Student: The target is a protein-tyrosine-phosphatase from a Desulfobacteraceae bacterium.

Target sequence: MPGNMIDVHCHILPDIDDGPSDFEESLEMAKIASRDGVCKIIATPHINDNKYTIQDIIKRVDQLNRLLKENSIPVIVYPGAEVSIGLDPAIIPKYTLNHTNYTLIEFPHNHLPSFAGKILSWLISKGLKPIIAHPERNYSIIRSPDLLLKLLNKDIYVQITAGSLTGDFGVDIQYCADFLLDSGKIDMIASDAHSKKFRTPVLSEAAEVASTLVGREASQRLVSTNPAAILAGEEIH

Starting minibinder: MGERFSRERLDELLSELLDNGFDEEILAVFRRGVEFSRFVARHPEKANDPATVREYREIIRDAAALLRRKEERRRRRR

Backbone model:
């Protein structure tokens, strides 16, 4: 049986950001994901300006899916974006996950902008469902996880990075990820993969770590049930 | 002489701008501020260059002027 995990945060598109440089590497990343039990990937290139439109992303996704089918790799890729919190707010709604109202929002790594909460609130007022990407990798949040908790409400979602739970980014990030997971405020785990060699598109080890911390059913929600709802534009729990 | 770049001060001012809405006038200054902050993050060695300090001061001045105009318009509507 193909795997049932779904990766909502992956830099798998070639020649668009700091992810792979060509489709050959994109295919190798998809093979790694497939062997790990990931069957669906939302491609989330960095969007920090208006250089690449959602149509540019769709075009690359379509080409990658054709190559995946030609190579019998049982992974389907969907269009999305990882949007900077500082991107022009009027433009953010153009870069949703799989044409849903979900938006994947990235904070700078080195600070938490004081305007972040106002951007998130405004997006919600427009009917969007913002997902904060990997807050455990933000220096301010690592030092004081309560800063994230102050931003959260029932309309804001949180994604942590698989490597944070497995210790790939060091103990401070791992501690922050564990703390946030234990708080019950995490909605999904995603790879944030960038290559076939480093930060690869795997979720299974992190799902096992999550299973030991919050239970098997909760872990399955983080890597399968909630990601599936995101793809479908449905409510998550 | 003149104020040096403070990321916290810039962020707070940009946050205050957004209290006044998301129209293009607001967003134009917001974009300048964010783009400037990204520039300094990528080039910290240039943070104290005269041109960098000048651009920072212009952004702060323009944002403050815009805030005053928006506050004036709100008061007239009352």
């Amino acid at each position: 049986m193909p795997g049932n995990m779904i990766d909502v945060h992956c830099h798998i598109l070639p020649d668009i950001d700091d992810g792979p440089s060509d489709f050959e590497e994109s295919l190798e990343m998809a093979k790694i994901a497939s062997r790990d039990g990931v069957c669906k990937i939302i491609a989330t290139p960095h969007i920090n300006d208006n250089k690449y439109t959602i149509q540019d992303i769709i075009k690359r996704v379509d080409q990658l899916n054709r190559l995946l089918k030609e190579n019998s790799i049982p992974v389907i890729v969907y269009p999305g974006a990882e949007v900077s919190i500082g991107l022009d707010p009027a433009i953010i709604p153009k870069y949703t996950l799989n044409h849903t109202n979900y938006t994947l929002i990235e904070f700078p790594h080195n600070h938490l902008p004081s305007f972040a909460g106002k951007i998130l609130s405004w997006l919600i007022s427009k009917g969007l469902k913002p997902i904060i990407a990997h807050p455990e990798r933000n220096y301010s949040i690592i030092r004081s996880p309560d800063l994230l908790l102050k931003l959260l409400n029932k309309d804001i979602y949180v994604q942590i990075t698989a490597g944070s739970l497995t210790g790939d980014f060091g103990v401070d990030i791992q501690y922050c990820a564990d703390f946030l997971l234990d708080s019950g405020k995490i909605d999904m785990i995603a790879s944030d993969a960038h290559s076939k060699k480093f930060r690869t598109p795997v979720l299974s080890e992190a799902a096992e770590v999550a299973s030991t911390l919050v239970g098997r059913e909760a872990s399955q929600r983080l890597v399968s049930t909630n990601p599936a709802a995101i793809l479908a534009g449905e409510e998550i729990h | 002489m003149g104020e040096r770049f403070s990321r916290e001060r810039l962020d707070e001012l940009l946050s205050e701008l957004l209290d006044n809405g998301f129209d293009e006038e607001i967003l134009a200054v917001f974009r300048r501020g964010v783009e400037f902050s990204r520039f300094v993050a990528r080039h910290p060695e240039k943070a104290n260059d005269p041109a960098t300090v000048r651009e920072y001061r212009e952004i702060i001045r323009d944002a403050a002027a815009l805030l005053r105009r928006k506050e004036e318009r709100r008061r007239r509507r009352r």

Tutor: Every structure and effect we discuss is computed by modelling the interface, and none is measured.

Student: The first candidate is L14V/F22Y. In the binder, L14 on the first helix rests against target F115, and F22 in a loop lies against target P89, I119 and W122. What happens?

Tutor: Computed binding hardly moves, so the starting design remains the running best. The shorter V14 only grazes F115. Y22 keeps P89 and W122 but loses I119, and binder D19 stops packing against target K118. Those contacts seem dispensable in this combination.

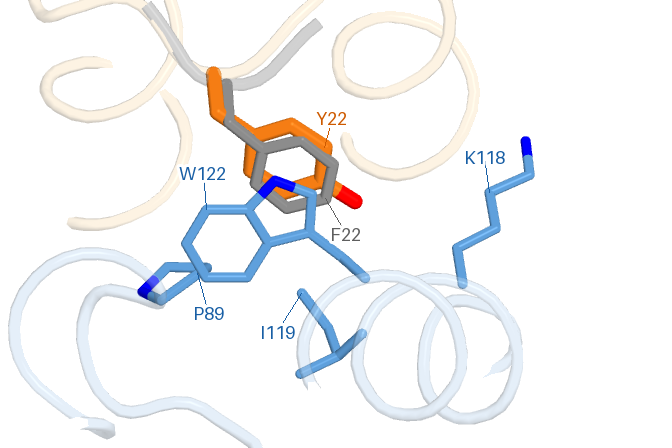
F22Y near target P89, K118, I119 and W122, with the old side chain gray, the new one orange and target residues blue. The close-ups each come from a single predicted structure, whose polar contacts are dashed; the discussion ignores those that don't recur across predictions.

Student: What about E12Q/F22Y? Binder E12 has a backbone hydrogen bond with target S114.

Tutor: The prediction is again about level. Q12 keeps that bond, which evidently needs no negative charge. Y22 again gives up I119, and D19 its packing on K118, but here the tyrosine hydrogen-bonds to the K118 backbone, perhaps offsetting the losses.

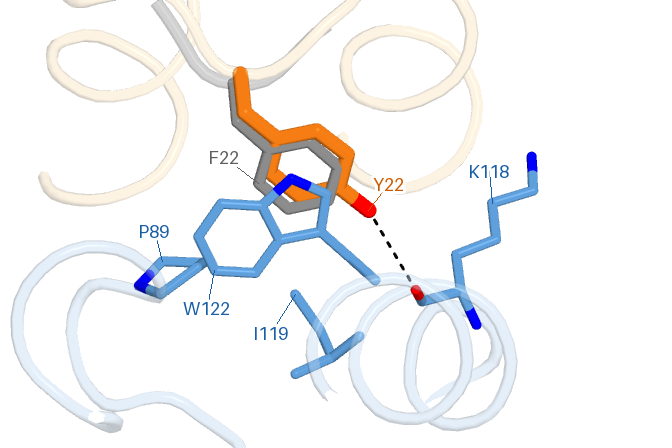
F22Y beside target P89, K118, I119 and W122.

Student: And L27E? That leucine, on the second helix, packs against target P89.

Tutor: It underperforms badly in silico and is dropped. The model cannot place the binder with confidence, so there are no new contacts to read. A carboxylate is probably a poor partner for the nonpolar proline ring, especially with the target's acidic D88 next door.

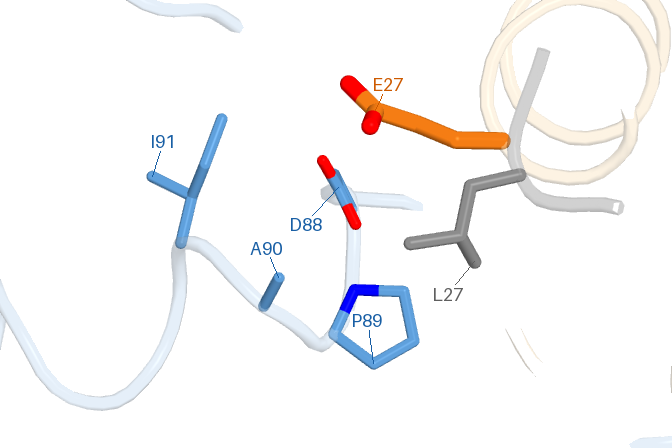
L27E with target D88, P89, A90 and I91.

Student: How does V34Q/R68A fare? V34, on the second helix, touches target G86, while R68, on the third, has no consistent target contact.

Tutor: It comes out far ahead in the prediction and becomes the running best, so both mutations carry forward. Q34 keeps G86 and also reaches target F115, while binder D11 loses its packing on target P113 and L14 loses F115. A68 stays off the interface. Glutamine's longer reach is a plausible explanation, but the mutations arrive together, so neither can take the credit alone.

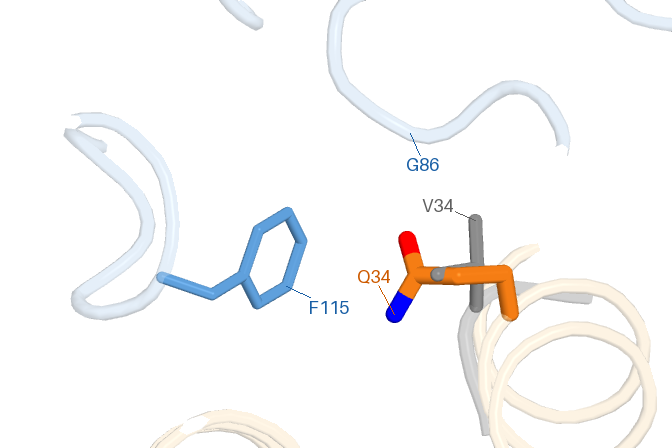
V34Q next to target G86 and F115.

Student: What does E12D do? In the running best, E12 only brushes target S114.

Tutor: The predicted effect is negligible, and E12 stays. D12 hydrogen-bonds to S114, and binder D11 gains a hydrogen bond to target H111. Such bonds may add little because they replace similar ones with water.

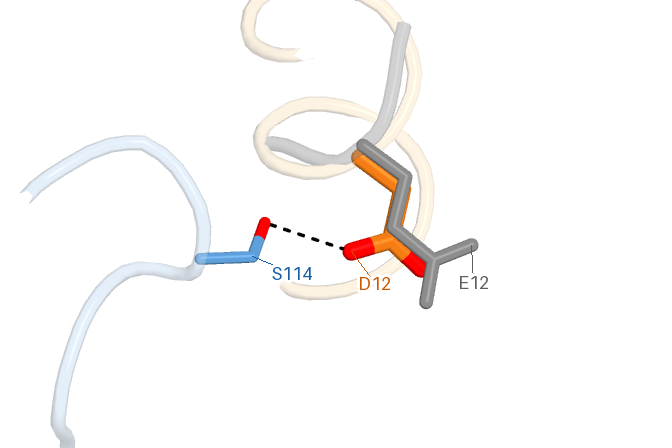
E12D beside target S114.

Student: Take F22Y/F30Y. F22 has its usual partners, and F30, on the second helix, now packs against target P89, F115 and I119.

Tutor: Computed binding goes down sharply, so neither is kept. Y30 holds only P89. Y22 again trades I119 for the K118 backbone, while D11 gains its H111 bond and D19 loses its K118 packing. Since F22Y is tolerated in the earlier pairs, I suspect F30Y, whose hydroxyl may fit poorly among nonpolar side chains. This candidate doesn't isolate it, though.

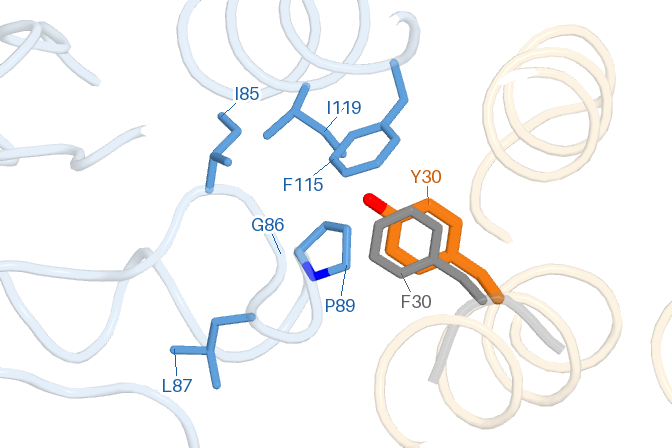
F30Y among target I85, G86, L87, P89, F115 and I119.

Student: And E12Y/L27F, where E12 grazes target S114 and L27 rests on target P89?

Tutor: That pair comes out behind in the prediction and is set aside. Y12 still barely reaches S114. F27 spreads across target P89, A90 and W122, but binder F22 loses P89 and I119. The larger ring may gain its contacts by crowding out a useful neighbour, although Y12 could also contribute.

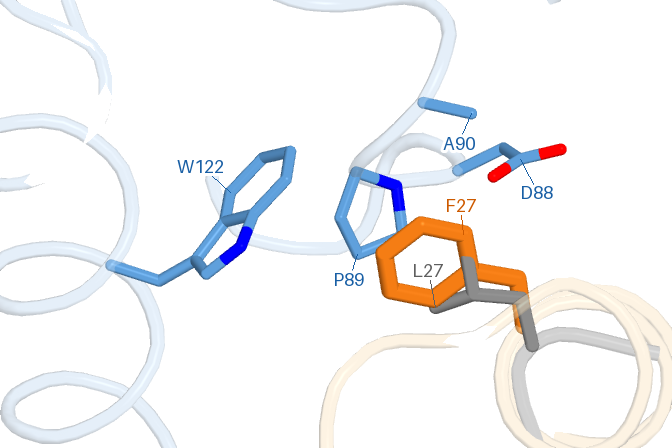
L27F with target D88, P89, A90 and W122.

Student: What about D11M/F30Q? D11 has a backbone hydrogen bond with target S114 and touches target F115, and F30 lies against P89, F115 and I119.

Tutor: The predicted effect is strongly negative, with no reliable binding arrangement, so the running best stands. Glutamine puts a polar amide where a ring fills a nonpolar patch, and methionine removes a charge near the target's polar loop residues. Either could be responsible.

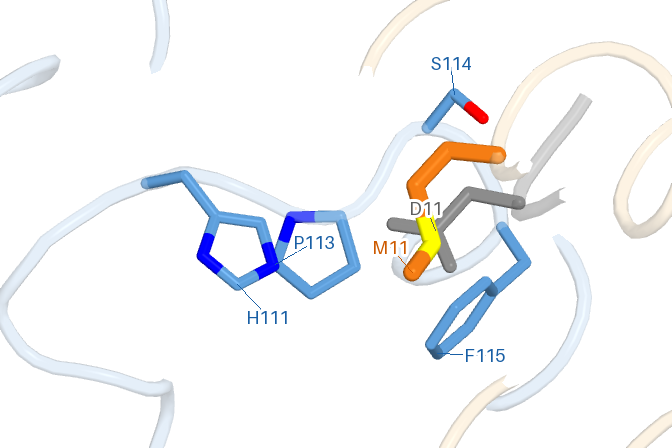
D11M near target H111, P113, S114 and F115.

Student: How about Q34M/F36V? Q34 touches target G86 and F115, and F36 has no regular partner on the target.

Tutor: It underperforms in silico and isn't adopted. M34 touches the same residues, V36 stays clear of the target, and binder L14 even regains F115, so the contacts don't explain the drop. The glutamine's polar tip might matter, or F36 might support the binder's own fold.

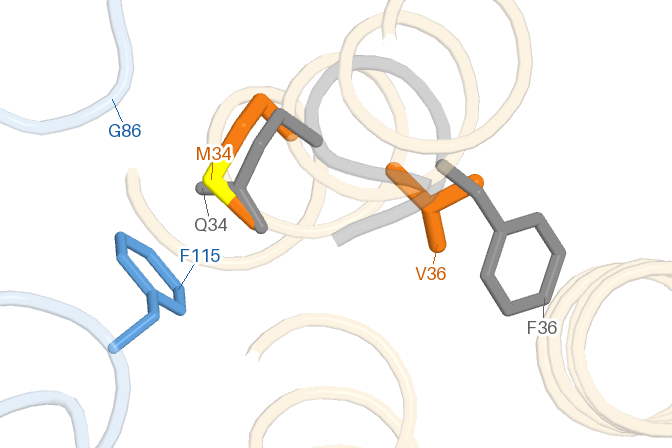
Q34M/F36V with target G86 and F115.

Student: Consider F22L/F30Y. The original rings both contact target P89 and I119, with F22 also on W122 and F30 on F115.

Tutor: This lands far behind in the prediction and is discarded, with the binder's placement left uncertain. Leucine offers less flat surface than phenylalanine, and F30Y appears in a second large decline. That deepens my suspicion of the hydroxyl without clearing L22.

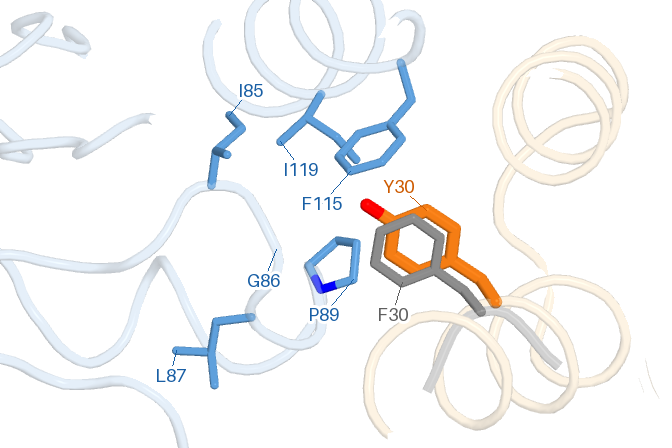
F30Y surrounded by target I85, G86, L87, P89, F115 and I119.

Student: What does D11E do alone? D11 still meets target S114 and F115.

Tutor: Computed binding is essentially unchanged, so D11 stays. The longer E11 keeps those contacts, packs against target H111 and P113, and hydrogen-bonds to H111. Either acid seems to serve, and the extra contacts bring no predicted gain.

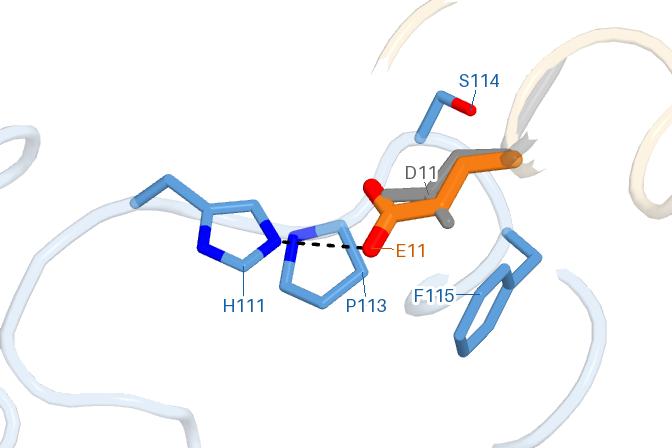
D11E alongside target H111, P113, S114 and F115.

Student: And F22Q, at the ring that lies on target P89, I119 and W122?

Tutor: Computed binding falls steeply, no dependable complex emerges, and F22 is retained. As a lone mutation, this shows that the position matters. Tyrosine can be tolerated here while glutamine is not, which suggests that the proline and tryptophan favor an aromatic face to pack against.

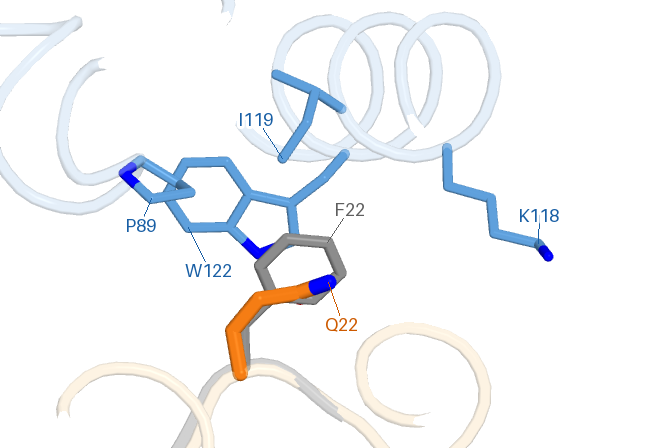
F22Q facing target P89, K118, I119 and W122.

Student: What about L18F? L18, on the first helix, packs against target K118 and I119.

Tutor: It outperforms the running best in silico and takes its place, joining V34Q/R68A. F18 keeps K118 and I119 and adds target F115. Binder D19 no longer packs on K118, though their salt bridge remains. This mutation stands alone, so it earns the credit, probably because the broader ring covers more of the nonpolar patch.

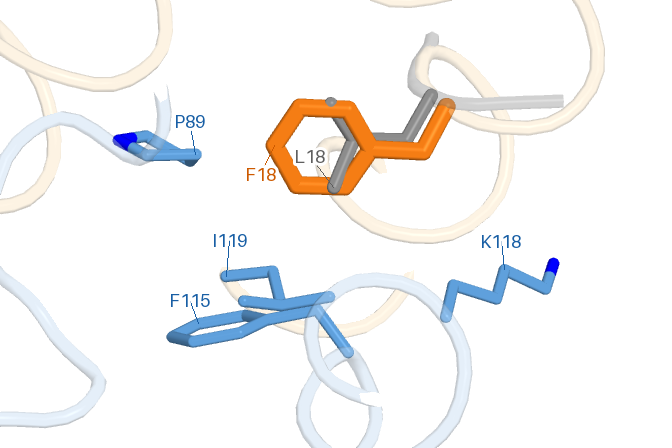
L18F with target P89, F115, K118 and I119.

Student: How does F18W/F22I do? F18 covers target F115, K118 and I119, and F22 covers P89, I119 and W122.

Tutor: The predicted effect is large and negative, so both phenylalanines stay. There is no trustworthy pose to inspect. Tryptophan may be too bulky at 18, and isoleucine removes the aromatic face at 22, but I can't separate the two.

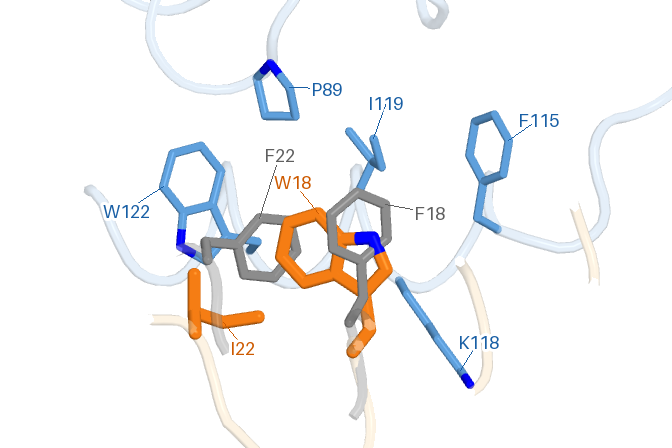
F18W/F22I among target P89, F115, K118, I119 and W122.

Student: Take E12D/E71Q. E12 now has its backbone hydrogen bond with target S114, and E71, on the third helix, makes no lasting target contact.

Tutor: It ties with the running best in the prediction and isn't carried forward. D12 keeps the backbone bond and adds another hydrogen bond to S114, while Q71 stays away from the target. As before, aspartate's added bond brings no evident benefit.

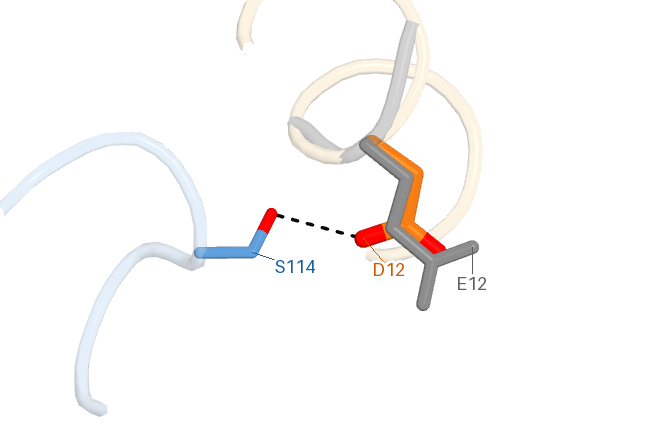
E12D adjacent to target S114.

Student: And R7K/F22Y? R7, on the first helix, both packs against and hydrogen-bonds to target H111, and F22 sits on P89, I119 and W122.

Tutor: Computed binding goes down, and the running best holds. K7 keeps the packing but loses the hydrogen bond, although binder D11 gains a bond to H111 and packing on target P113. Y22 again swaps I119 for the K118 backbone. Arginine's flat, hydrogen-bonding tip may suit histidine better than lysine's amine does. However, the tyrosine now has F18 as a neighbour, so it could share the blame.

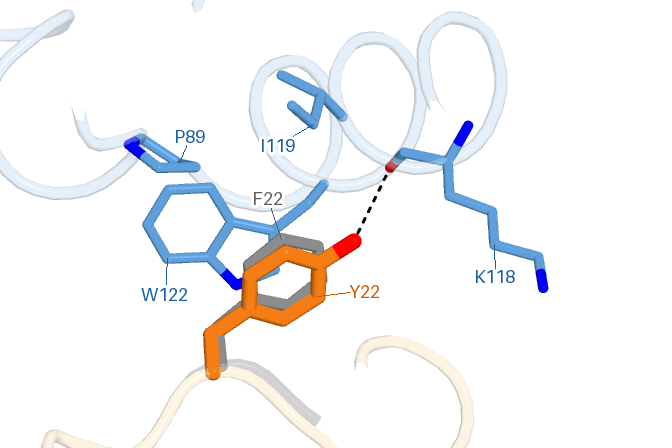
F22Y close to target P89, K118, I119 and W122.

Student: What about E35A? E35 is on the second helix, without a consistent target contact.

Tutor: It performs about equally in silico, so E35 stays. A35 doesn't engage the target either, which suggests this side chain contributes little despite following Q34 directly.

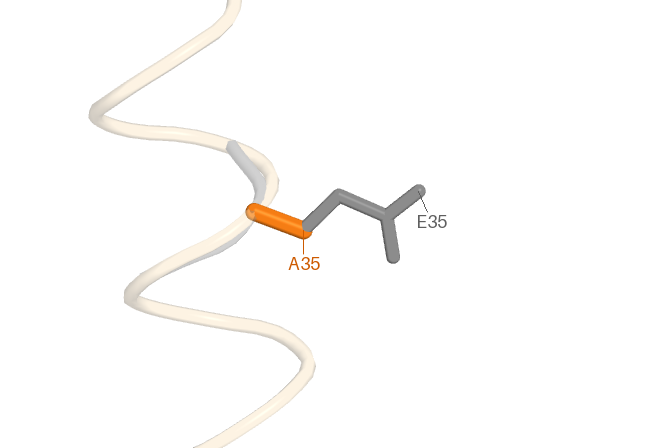
E35A, with no target residue near enough to draw.

Student: And N20F/R54A? Neither N20 on the first helix nor R54 on the third reliably touches the target.

Tutor: The predicted effect is neutral, and neither is kept. F20 and A54 also make no stable contact. An added ring probably helps only where it can reach a matching surface.

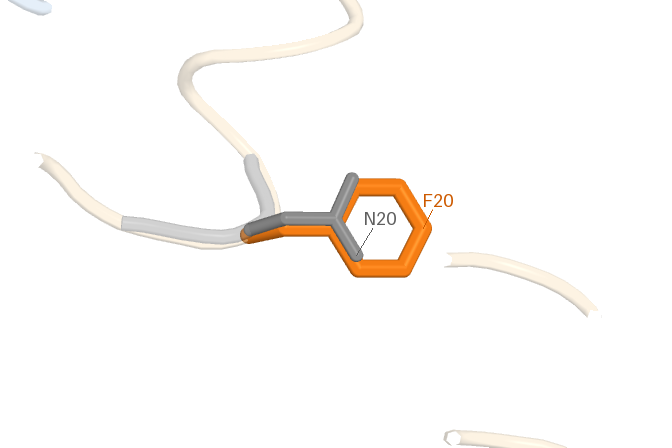
N20F, with no target residue within drawing range.

Student: Which design is best overall?

Tutor: The one carrying L18F/V34Q/R68A. It comes out far ahead of the start in the prediction, and its modelled interface is confident.

Final sequence: MGERFSRERLDELLSELFDNGFDEEILAVFRRGQEFSRFVARHPEKANDPATVREYREIIRDAAALLARKEERRRRRR

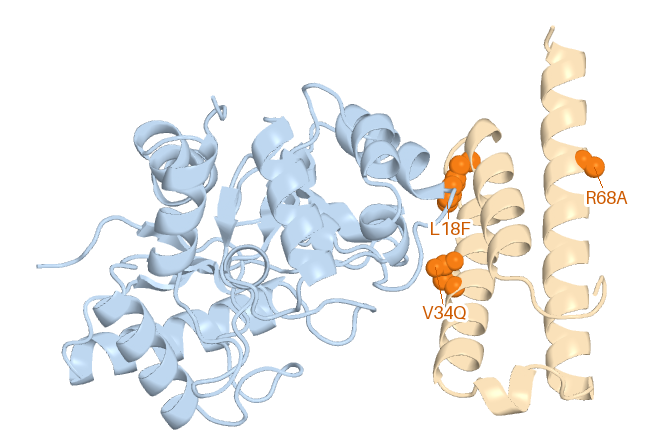
The whole final complex, with the target pale blue, the binder pale orange and side chains that differ from the start as orange spheres.

Student: So what does this target want from a binder?

Tutor: The predictions favor a nonpolar cluster over target P89, F115, I119 and W122, made from phenylalanines at binder positions 18, 22 and 30 and leucine at 27. Tyrosine can pass at 22 but shows no advantage. Glutamine at 34, reaching target G86 and F115, belongs to the favored design, though its effect is never separated from R68A.

Around that cluster, the favored design keeps binder R7 on target H111, an acid at 11 near S114 and F115, and S15 against F115 and K118. Salt bridges join binder D19 to target K118 and binder R31 to target D88, but those positions, like 15, are never varied. Position 12 accepts glutamate, aspartate or glutamine.

The predictions most clearly disfavor glutamate at 27 and glutamine at 22. Paired mutations also warn against polar groups at 30, aliphatic replacements at 22, and extra bulk such as W18 or F27. Extra hydrogen bonds at the rim bring no computed gain, so the predictions favor fitting the nonpolar patch closely without crowding the rings already there.